An arginine on one of the target's helices was the most distinctive residue of this site, with its positive charge ringed by acidic side chains from the starting antibody. The target was the GST N-terminal domain of Protein IN2-1 homolog B from rice (Oryza sativa subsp. indica), and the binder was an antibody Fv.

Target sequence: GTTRLYVAYHCPYAQRAWIARNYKGLQDKIKIVAIDLADRPAWYKEKVYPENKVPSLEHNNQVKGESLDLVKYIDTNFEGPA

Starting Fv: VH: QVQLQESGAEVMKPGASVKISCKATGYDFKYATIEWVKQRPGHGLEWIGEIFPYYNVPYYNEKFKGKATFTADTSSNTAYMQLSSLTSEDSAVYYCARDGGYDGYWGQGTTLTVSS VL: DIELTQSPATLSVTPGDSVSLSCRASQSVSDYLHWYQQKSHESPRLLIKYATTLESGIPSRFSGSGSGTDFTLSINSVETEDFGMYFCQQGSLYPLTFGGGTKLEIK

The predicted pose of the binder on its target:
Amino acid sequence: GTTRLYVAYHCPYAQRAWIARNYKGLQDKIKIVAIDLADRPAWYKEKVYPENKVPSLEHNNQVKGESLDLVKYIDTNFEGPA
Amino acid sequence: QVQLQESGAEVMKPGASVKISCKATGYDFKYATIEWVKQRPGHGLEWIGEIFPYYNVPYYNEKFKGKATFTADTSSNTAYMQLSSLTSEDSAVYYCARDGGYDGYWGQGTTLTVSS
Amino acid sequence: DIELTQSPATLSVTPGDSVSLSCRASQSVSDYLHWYQQKSHESPRLLIKYATTLESGIPSRFSGSGSGTDFTLSINSVETEDFGMYFCQQGSLYPLTFGGGTKLEIK
Repeated sequence: GTTRLYVAYHCPYAQRAWIARNYKGLQDKIKIVAIDLADRPAWYKEKVYPENKVPSLEHNNQVKGESLDLVKYIDTNFEGPA
Repeated sequence: QVQLQESGAEVMKPGASVKISCKATGYDFKYATIEWVKQRPGHGLEWIGEIFPYYNVPYYNEKFKGKATFTADTSSNTAYMQLSSLTSEDSAVYYCARDGGYDGYWGQGTTLTVSS
Repeated sequence: DIELTQSPATLSVTPGDSVSLSCRASQSVSDYLHWYQQKSHESPRLLIKYATTLESGIPSRFSGSGSGTDFTLSINSVETEDFGMYFCQQGSLYPLTFGGGTKLEIK
């Protein structure tokens, strides 16, 4: 399935995972989906990430949250510079 | 047990530079940001900025650009903040904190006194 | 920069009283608002993250509410160990910012 990183523009916590993705050259493998924090769509909480926070990463039909865990996850589960 | 251990208190003269360290133990240092925070009596807490050890790239609050310089050494699991051209306004307690501070891990604080 | 305004500046109470501390943001921070306690000569201690989530190990007499611009930290039945400074911090937008604090002191 498609790998998606859910973010909000200018959010410090989402930036960490976004930068990790870009540093490893994963722009074609991990798609960015922007979430409006001020008006979060119902589908995000209902169908993607019940905690309703950014960032989250949808990979292999599972969704992971927490920015610290996601940086490590991206580093260890995708090829690219360490 | 996550711990952040800062270097000891410093007394400095105006115009000098100082380097404060923050040694991390109990987690994988390169995957979490280190925040630096200034606290003066009557001025509250100010976020100076953060460093991403994974990328070795700092991000500074605009108010502190030119004053603070961040580095990180992943071989010793230590983050550093250098403050330059010290004035009495730099007298404060300086904290390091992990990952925005909201995961609950803060250093013990480093007191800097700048006096002539 | 997002300004966080805390009120009151000082709150004098007797142990056993219930209190509410206010934090108001100059623009929406969603629910990306965190609360800390700081006692004299100590580093900040996280109490509440994301406006309402109680940090592990924090007594249940603490609770948080609000979203957007208006936030409240509540303490049911203040204990002697609760006196000290309280401040809010937003994580919605760079630069990260803190409120000026509320001092909770014994009456």

All structures and outcomes here came from comparing computer predictions, and none was measured. Numbering runs sequentially along each chain, not by an antibody scheme. Binder residues carry a VH or VL label, and unlabelled residues belong to the target.

That arginine, R16, began with salt bridges to VH E35, E50 and D99. VH CDR-H1 and CDR-H2 covered the helical surface around I19, Y23, V71 and D75, while VL faced H10, P12, Y13 and the loops carrying L37 and K53. Each design was made from the best one so far, called the parent, and compared with it.

## Design 1: VL 94

Mutating Y to H at position 94 of VL gave a predicted loss. In the parent, this CDR-L3 tyrosine lay against P12 and Q15. The variant could not be placed reliably on the target, so its contacts were unknown. Aromatic rings sit well against proline, and the smaller, more polar histidine may have covered that patch less well. The parent was kept.

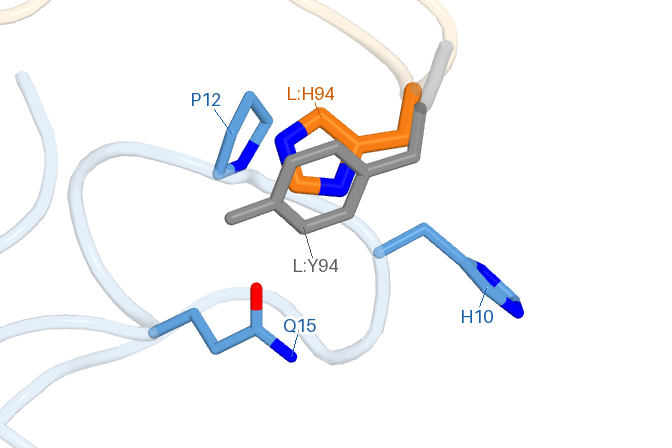
Y to H at VL 94 beside target H10, P12 and Q15, with the old side chain in gray, the new one in orange and target residues in blue. The close-ups each come from a single predicted structure, whose polar contacts are dashed; the text goes by what most predictions agree on, which may be fewer bonds.

## Design 2: VH 99 and VL 50

With D to T at position 99 of VH and Y to N at position 50 of VL, the modelled interface deteriorated. VH D99 in CDR-H3 had paired with R16, and VL Y50 in CDR-L2 had rested against Y13 and K53. A charge and an aromatic ring went at once, and no dependable pose emerged, so neither mutation could be singled out. Both were dropped.

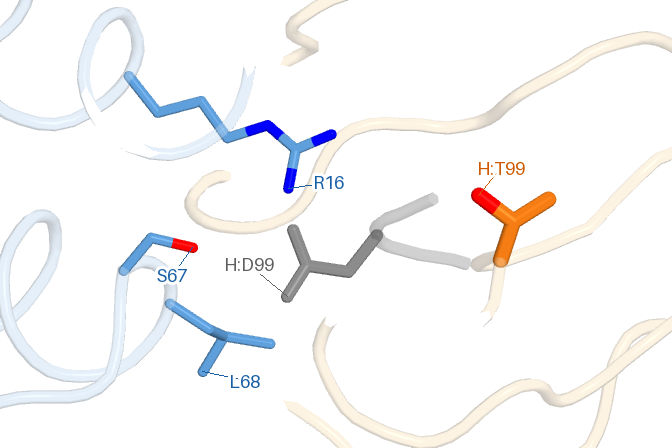
D to T at VH 99, with the variant laid onto the earlier design's pose, near target R16, S67 and L68.

## Design 3: VH 101

G to E at position 101 of VH left the prediction essentially unchanged. The glycine had no consistent contact. The glutamate lay against Y13, formed a salt bridge with R16 and hydrogen bonded to the side chain and backbone of S67. Next door, VH Y102 moved from Y13 to L68.

The new carboxylate also came close to E66, and that repulsion, along with the cost of stripping water from a charge, may have cancelled the benefit. The parent stayed.

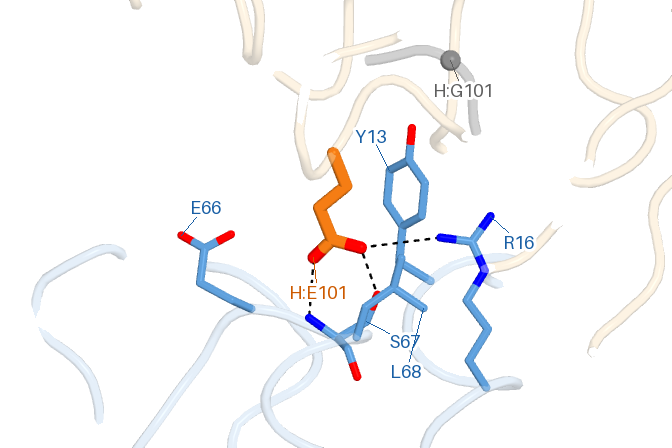
G to E at VH 101, with the old binder laid onto the new pose, among target Y13, R16, E66, S67 and L68.

## Design 4: VH 100

A predicted gain followed from G to T at position 100 of VH. The glycine had only grazed R16, and the threonine made no consistent target contact, so direct contacts did not explain the result. Elsewhere, VH Y102 settled against E66 and VL Y32 against K53, while VL S30 lost its hydrogen bond to R40. Replacing a flexible glycine may have steadied CDR-H3. This design became the parent.

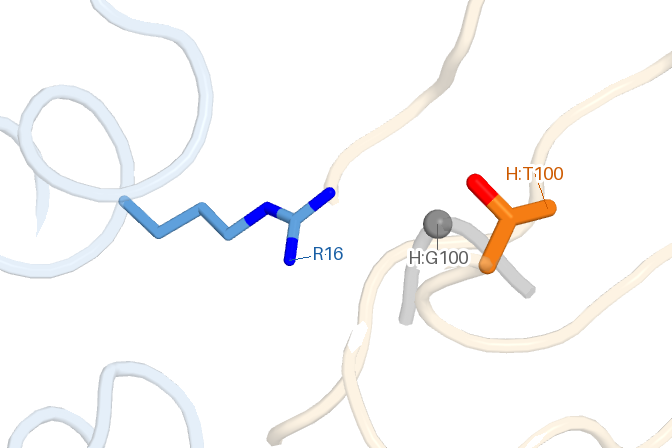
G to T at VH 100, shown with target R16.

## Design 5: VH 52, 99 and 101

Three VH mutations came together, F to L at position 52, D to F at position 99 and G to E at position 101, and the modelled interface improved. In CDR-H2, VH F52 had touched I19 and V71, whereas the leucine kept only I19. VH F99 gave up the aspartate's salt bridge with R16 but hydrogen bonded to it through the backbone. VH E101, replacing a glycine that just brushed Y13, lay against Y13, E66 and S67 and again hydrogen bonded to S67, despite the like charge nearby.

VH D28 gained a salt bridge with K72 and VH V57 reached I19. The VH E50 bridge to R16 was lost, as were contacts of VL Y32 with K53 and VL Y50 with Y13.

Removing one acid from CDR-H3 may have made another easier to accommodate, but no single mutation could take the credit. An acid at VH 99 was evidently dispensable in this setting. All three were carried forward.

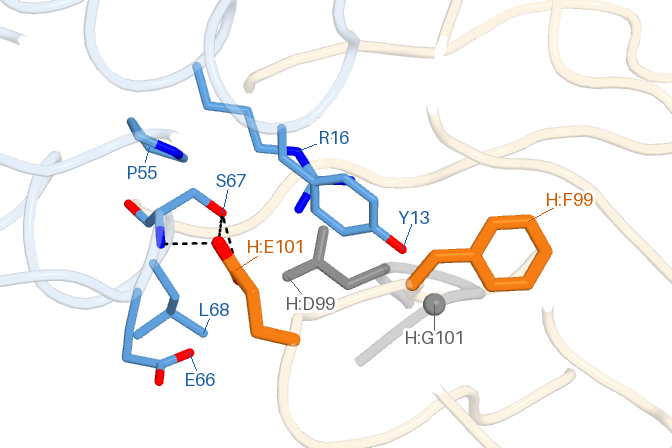
G to E at VH 101 and D to F at VH 99, with the old binder laid onto the new pose, near target Y13, R16, E66 and S67.

## Design 6: VH 31, VH 32 and VL 30

Combining Y to F at position 31 and A to W at position 32 of VH with S to K at position 30 of VL caused a large predicted loss. In CDR-H1, VH Y31 had lain along V71, K72 and D75, with a hydrogen bond to D75, and VH A32 had touched L68. VL S30 in CDR-L1 had touched L37.

The variant had no trustworthy pose, leaving only suspects. Phenylalanine lacks a hydroxyl to offer D75, tryptophan may have been too big beside L68, and lysine may have been repelled by R40. None was kept.

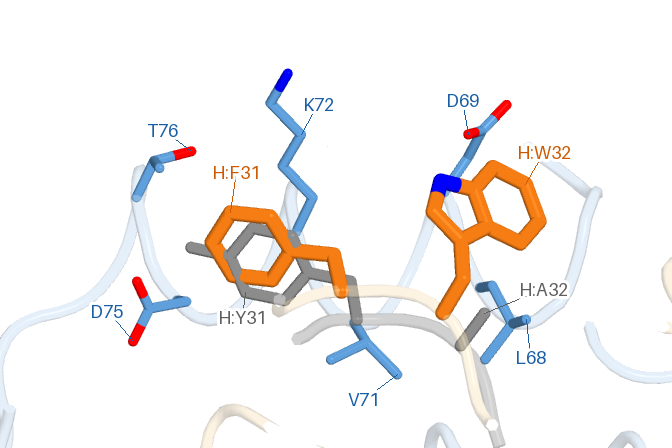
Y to F at VH 31 and A to W at VH 32, facing target L68, V71, K72 and D75.

## Design 7: VH 55 and VL 91

Y to K at position 55 of VH, paired with G to A at position 91 of VL, produced a predicted gain. VH Y55 had contacted A20 and Y23 and hydrogen bonded to D75. The lysine kept Y23 and hydrogen bonded to the backbone of A82. VH Y54 shifted from A82 to A20 and V71, VH K30 gained a salt bridge with D75, and VH Y102 lost a hydrogen bond to D69.

In CDR-L3, the glycine had only skimmed C11, P12 and Y13, while VL A91 sat against Y13. A slimmer side chain at VH 55 may have let its neighbours settle, and the added methyl may have filled a small gap, but this design could not separate the two. Both entered the parent.

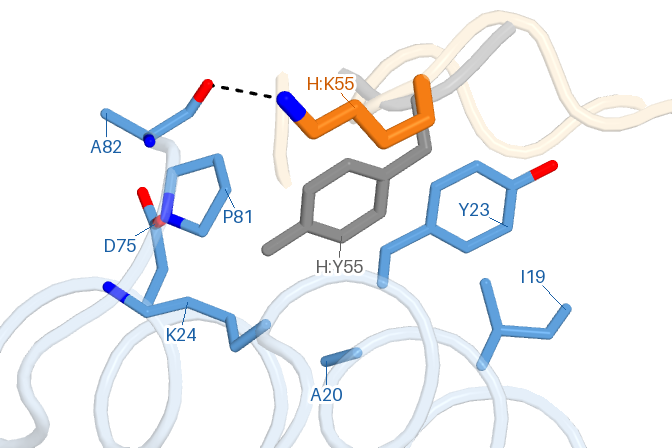
Y to K at VH 55, with target A20, Y23, D75 and A82 among the residues drawn.

## Design 8: VH 52 and VL 30

The modelled interface deteriorated on changing L to I at position 52 of VH and S to T at position 30 of VL. The isoleucine lost leucine's contact with I19 and only brushed R16. The threonine kept serine's contact with L37 and added A38. The missing hydrophobic contact looked the likelier cause, though the mutations were not tested apart. The parent was retained.

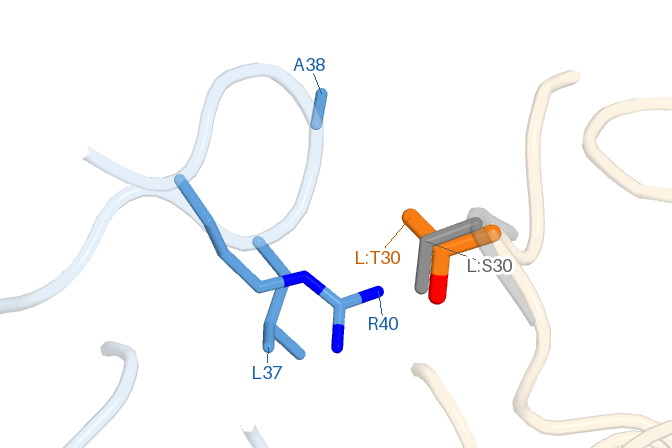
S to T at VL 30, next to target L37, A38 and R40.

## Design 9: VL 32

Y to F at position 32 of VL brought a predicted loss. The CDR-L1 ring still lay against Y13 and L37, but the hydrogen bond to the V54 backbone disappeared. VL S30 regained its bond to R40, which was not enough. Since only a hydroxyl had been removed, its bond to V54 probably mattered, and the tyrosine stayed.

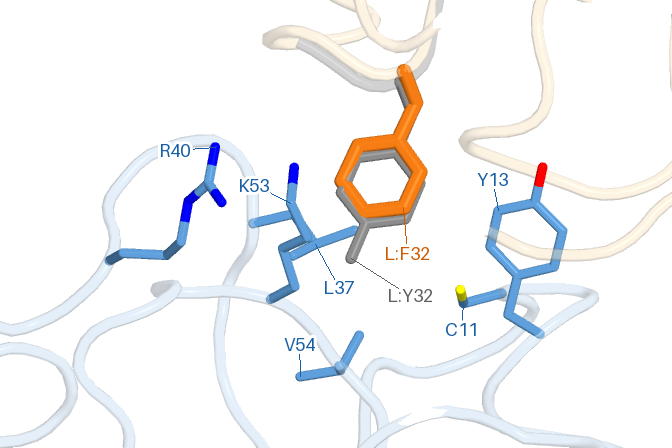
Y to F at VL 32, surrounded by target Y13, L37, R40 and V54.

## Design 10: VL 94

When Y went to E at position 94 of VL, the result was a predicted loss. The glutamate preserved a backbone-to-backbone hydrogen bond with H10 and the contact with P12, but lost the tyrosine's packing against H10 and Q15. VH L52 picked up V71. Taken with the histidine result, this suggested that the patch favored a broad ring over smaller, more polar replacements. The mutation was discarded.

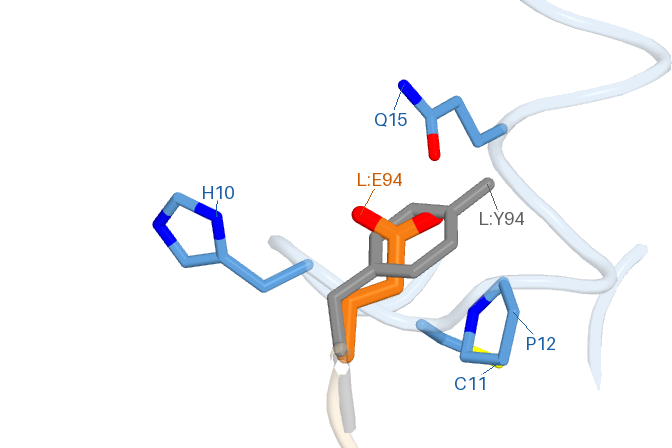
Y to E at VL 94, opposite target H10, C11, P12 and Q15.

## Design 11: VH 102

The modelled interface improved with Y to S at position 102 of VH. The CDR-H3 tyrosine had leaned on E66, and the serine hydrogen bonded to it instead. A carboxylate is generally better served by a well-placed donor than by an aromatic face, which plausibly explained the gain. The serine was carried forward.

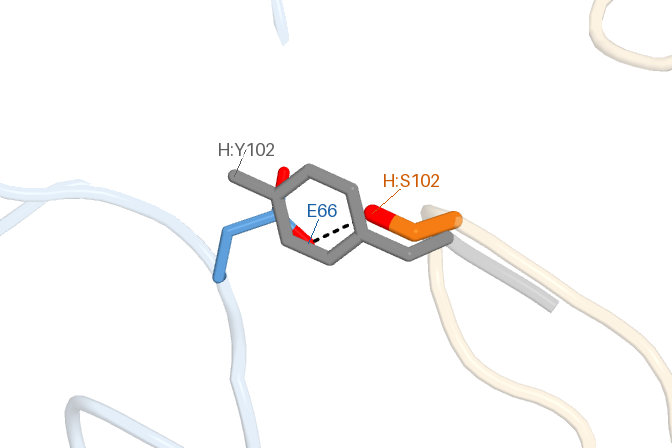
Y to S at VH 102, beside target E66.

## Design 12: VH 55 and VL 93

K to Y at position 55 of VH together with L to A at position 93 of VL led to a large predicted loss. The tyrosine contacted A20 and Y23 but lacked the lysine's bond to the A82 backbone. VH Y54 lost A20 and V71, and VH K30 lost its salt bridge with D75. In CDR-L3, VL L93 had rested against H10, whereas alanine hardly reached H10 or P12. Contacts thus thinned in both chains, and the parent stood.

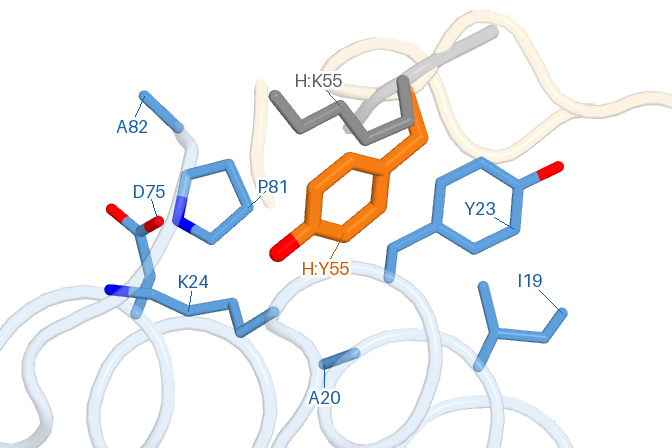
K to Y at VH 55, near target A20, Y23, D75 and A82.

## Design 13: VH 55

On its own, K to Y at position 55 of VH gave a predicted loss. The ring touched I19, A20 and Y23, yet the A82 bond and the same VH Y54 and K30 contacts vanished. The tyrosine may have gained its packing at its neighbours' expense.

This supported a real contribution from the lysine in design 7. The loss was also smaller than in design 12, implying that shortening VL L93 had done additional harm there. The lysine stayed.

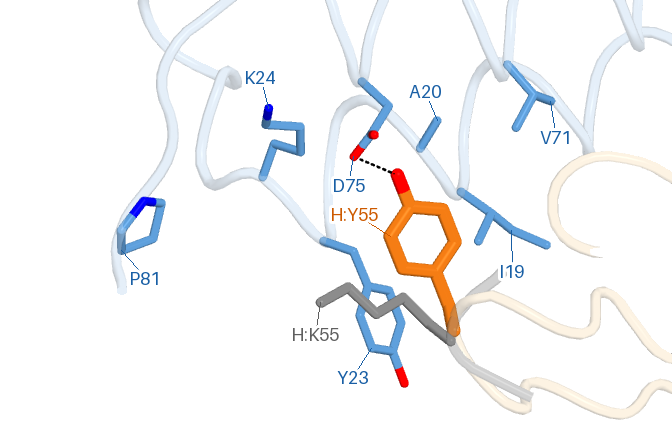
K to Y at VH 55, with target I19, A20, Y23 and D75 among the residues shown.

## Design 14: VH 52

After L to V at position 52 of VH, the modelled interface deteriorated sharply. Leucine had touched I19, while valine held no lasting contact with the target. Phenylalanine and leucine had both reached I19, and isoleucine and valine had both missed it. The position therefore seemed to need hydrophobic bulk farther from the backbone than beta-branched residues place it. Leucine was kept.

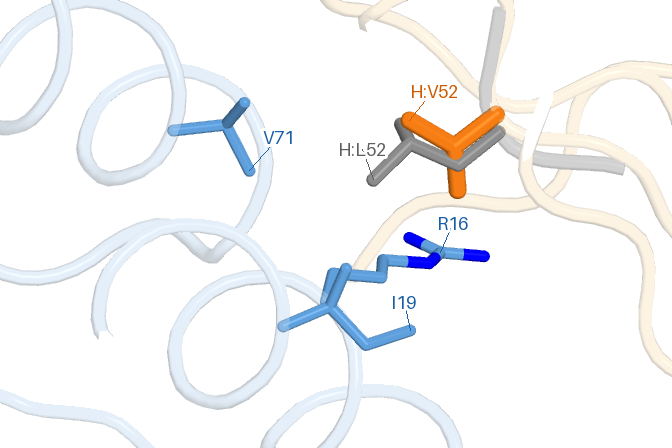
L to V at VH 52, shown with target R16, I19 and V71.

## Design 15: VH 55 and VL 93

A predicted loss came from K to R at position 55 of VH plus L to G at position 93 of VL. Arginine kept the lysine's contacts with Y23 and A82, and added packing and a hydrogen bond at the P81 backbone carbonyl region. Glycine gave up leucine's contact with H10, only skimming it and P12. The VH E50 salt bridge to R16, present again in the parent, was lost. Given the alanine result, VL 93 was the likelier culprit, but arginine was never tested alone. Neither mutation was adopted.

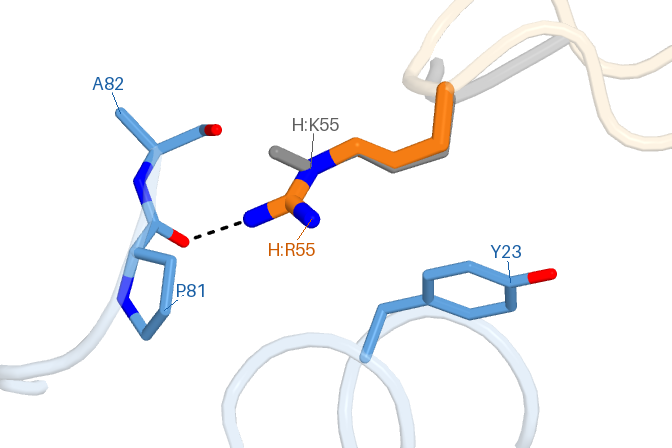
K to R at VH 55, alongside target Y23, P81 and A82.

## The final Fv

The overall best was design 11, with a confidently modelled interface and a large predicted gain over the start. In VH it carried F to L at position 52, Y to K at 55, D to F at 99, G to T at 100, G to E at 101 and Y to S at 102. In VL it carried G to A at position 91.

Final sequence: VH: QVQLQESGAEVMKPGASVKISCKATGYDFKYATIEWVKQRPGHGLEWIGEILPYKNVPYYNEKFKGKATFTADTSSNTAYMQLSSLTSEDSAVYYCARFTESDGYWGQGTTLTVSS VL: DIELTQSPATLSVTPGDSVSLSCRASQSVSDYLHWYQQKSHESPRLLIKYATTLESGIPSRFSGSGSGTDFTLSINSVETEDFGMYFCQQASLYPLTFGGGTKLEIK

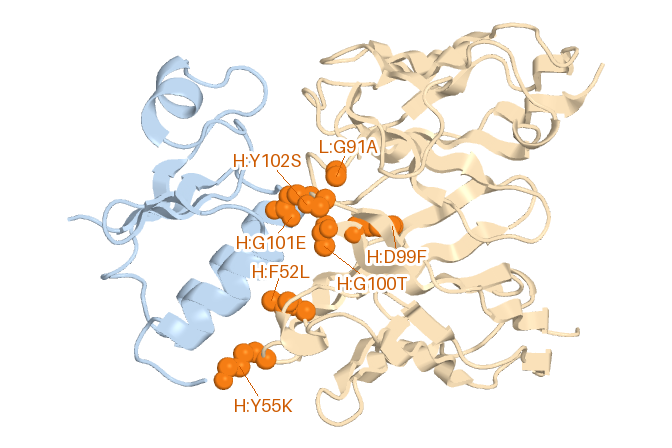
The whole final complex, with the target in pale blue, the binder in pale orange and side chains that differ from the start as orange spheres.

## What this target wants

The predictions favored meeting R16 with acids at VH 35 and 50 and a hydrogen bond from VH T33, without requiring an acid at VH 99. In CDR-H3 they favored threonine over glycine at VH 100, which ended up against L68, and a small hydrogen bond donor at VH 102 for E66. VH E101 bonded to S67 but helped, if at all, only in combination.

Along the helices, the best model used VH Y31 and Y54 to cover V71 and hydrogen bond to D75, with VH D28 and K30 pairing with K72 and D75. The predictions favored a hydrophobe that reached I19 at VH 52, and lysine over tyrosine at VH 55.

In VL they favored tyrosine at 32 for Y13, L37 and the V54 backbone, leucine at 93 for H10, and tyrosine at 94 for H10, P12 and Q15. They argued against beta-branched residues at VH 52, removing the VL 32 hydroxyl, shortening VL 93, and histidine or glutamate at VL 94. Bulk at VH 32 and loss of the VH 31 hydroxyl remained suspect, though neither was tested alone.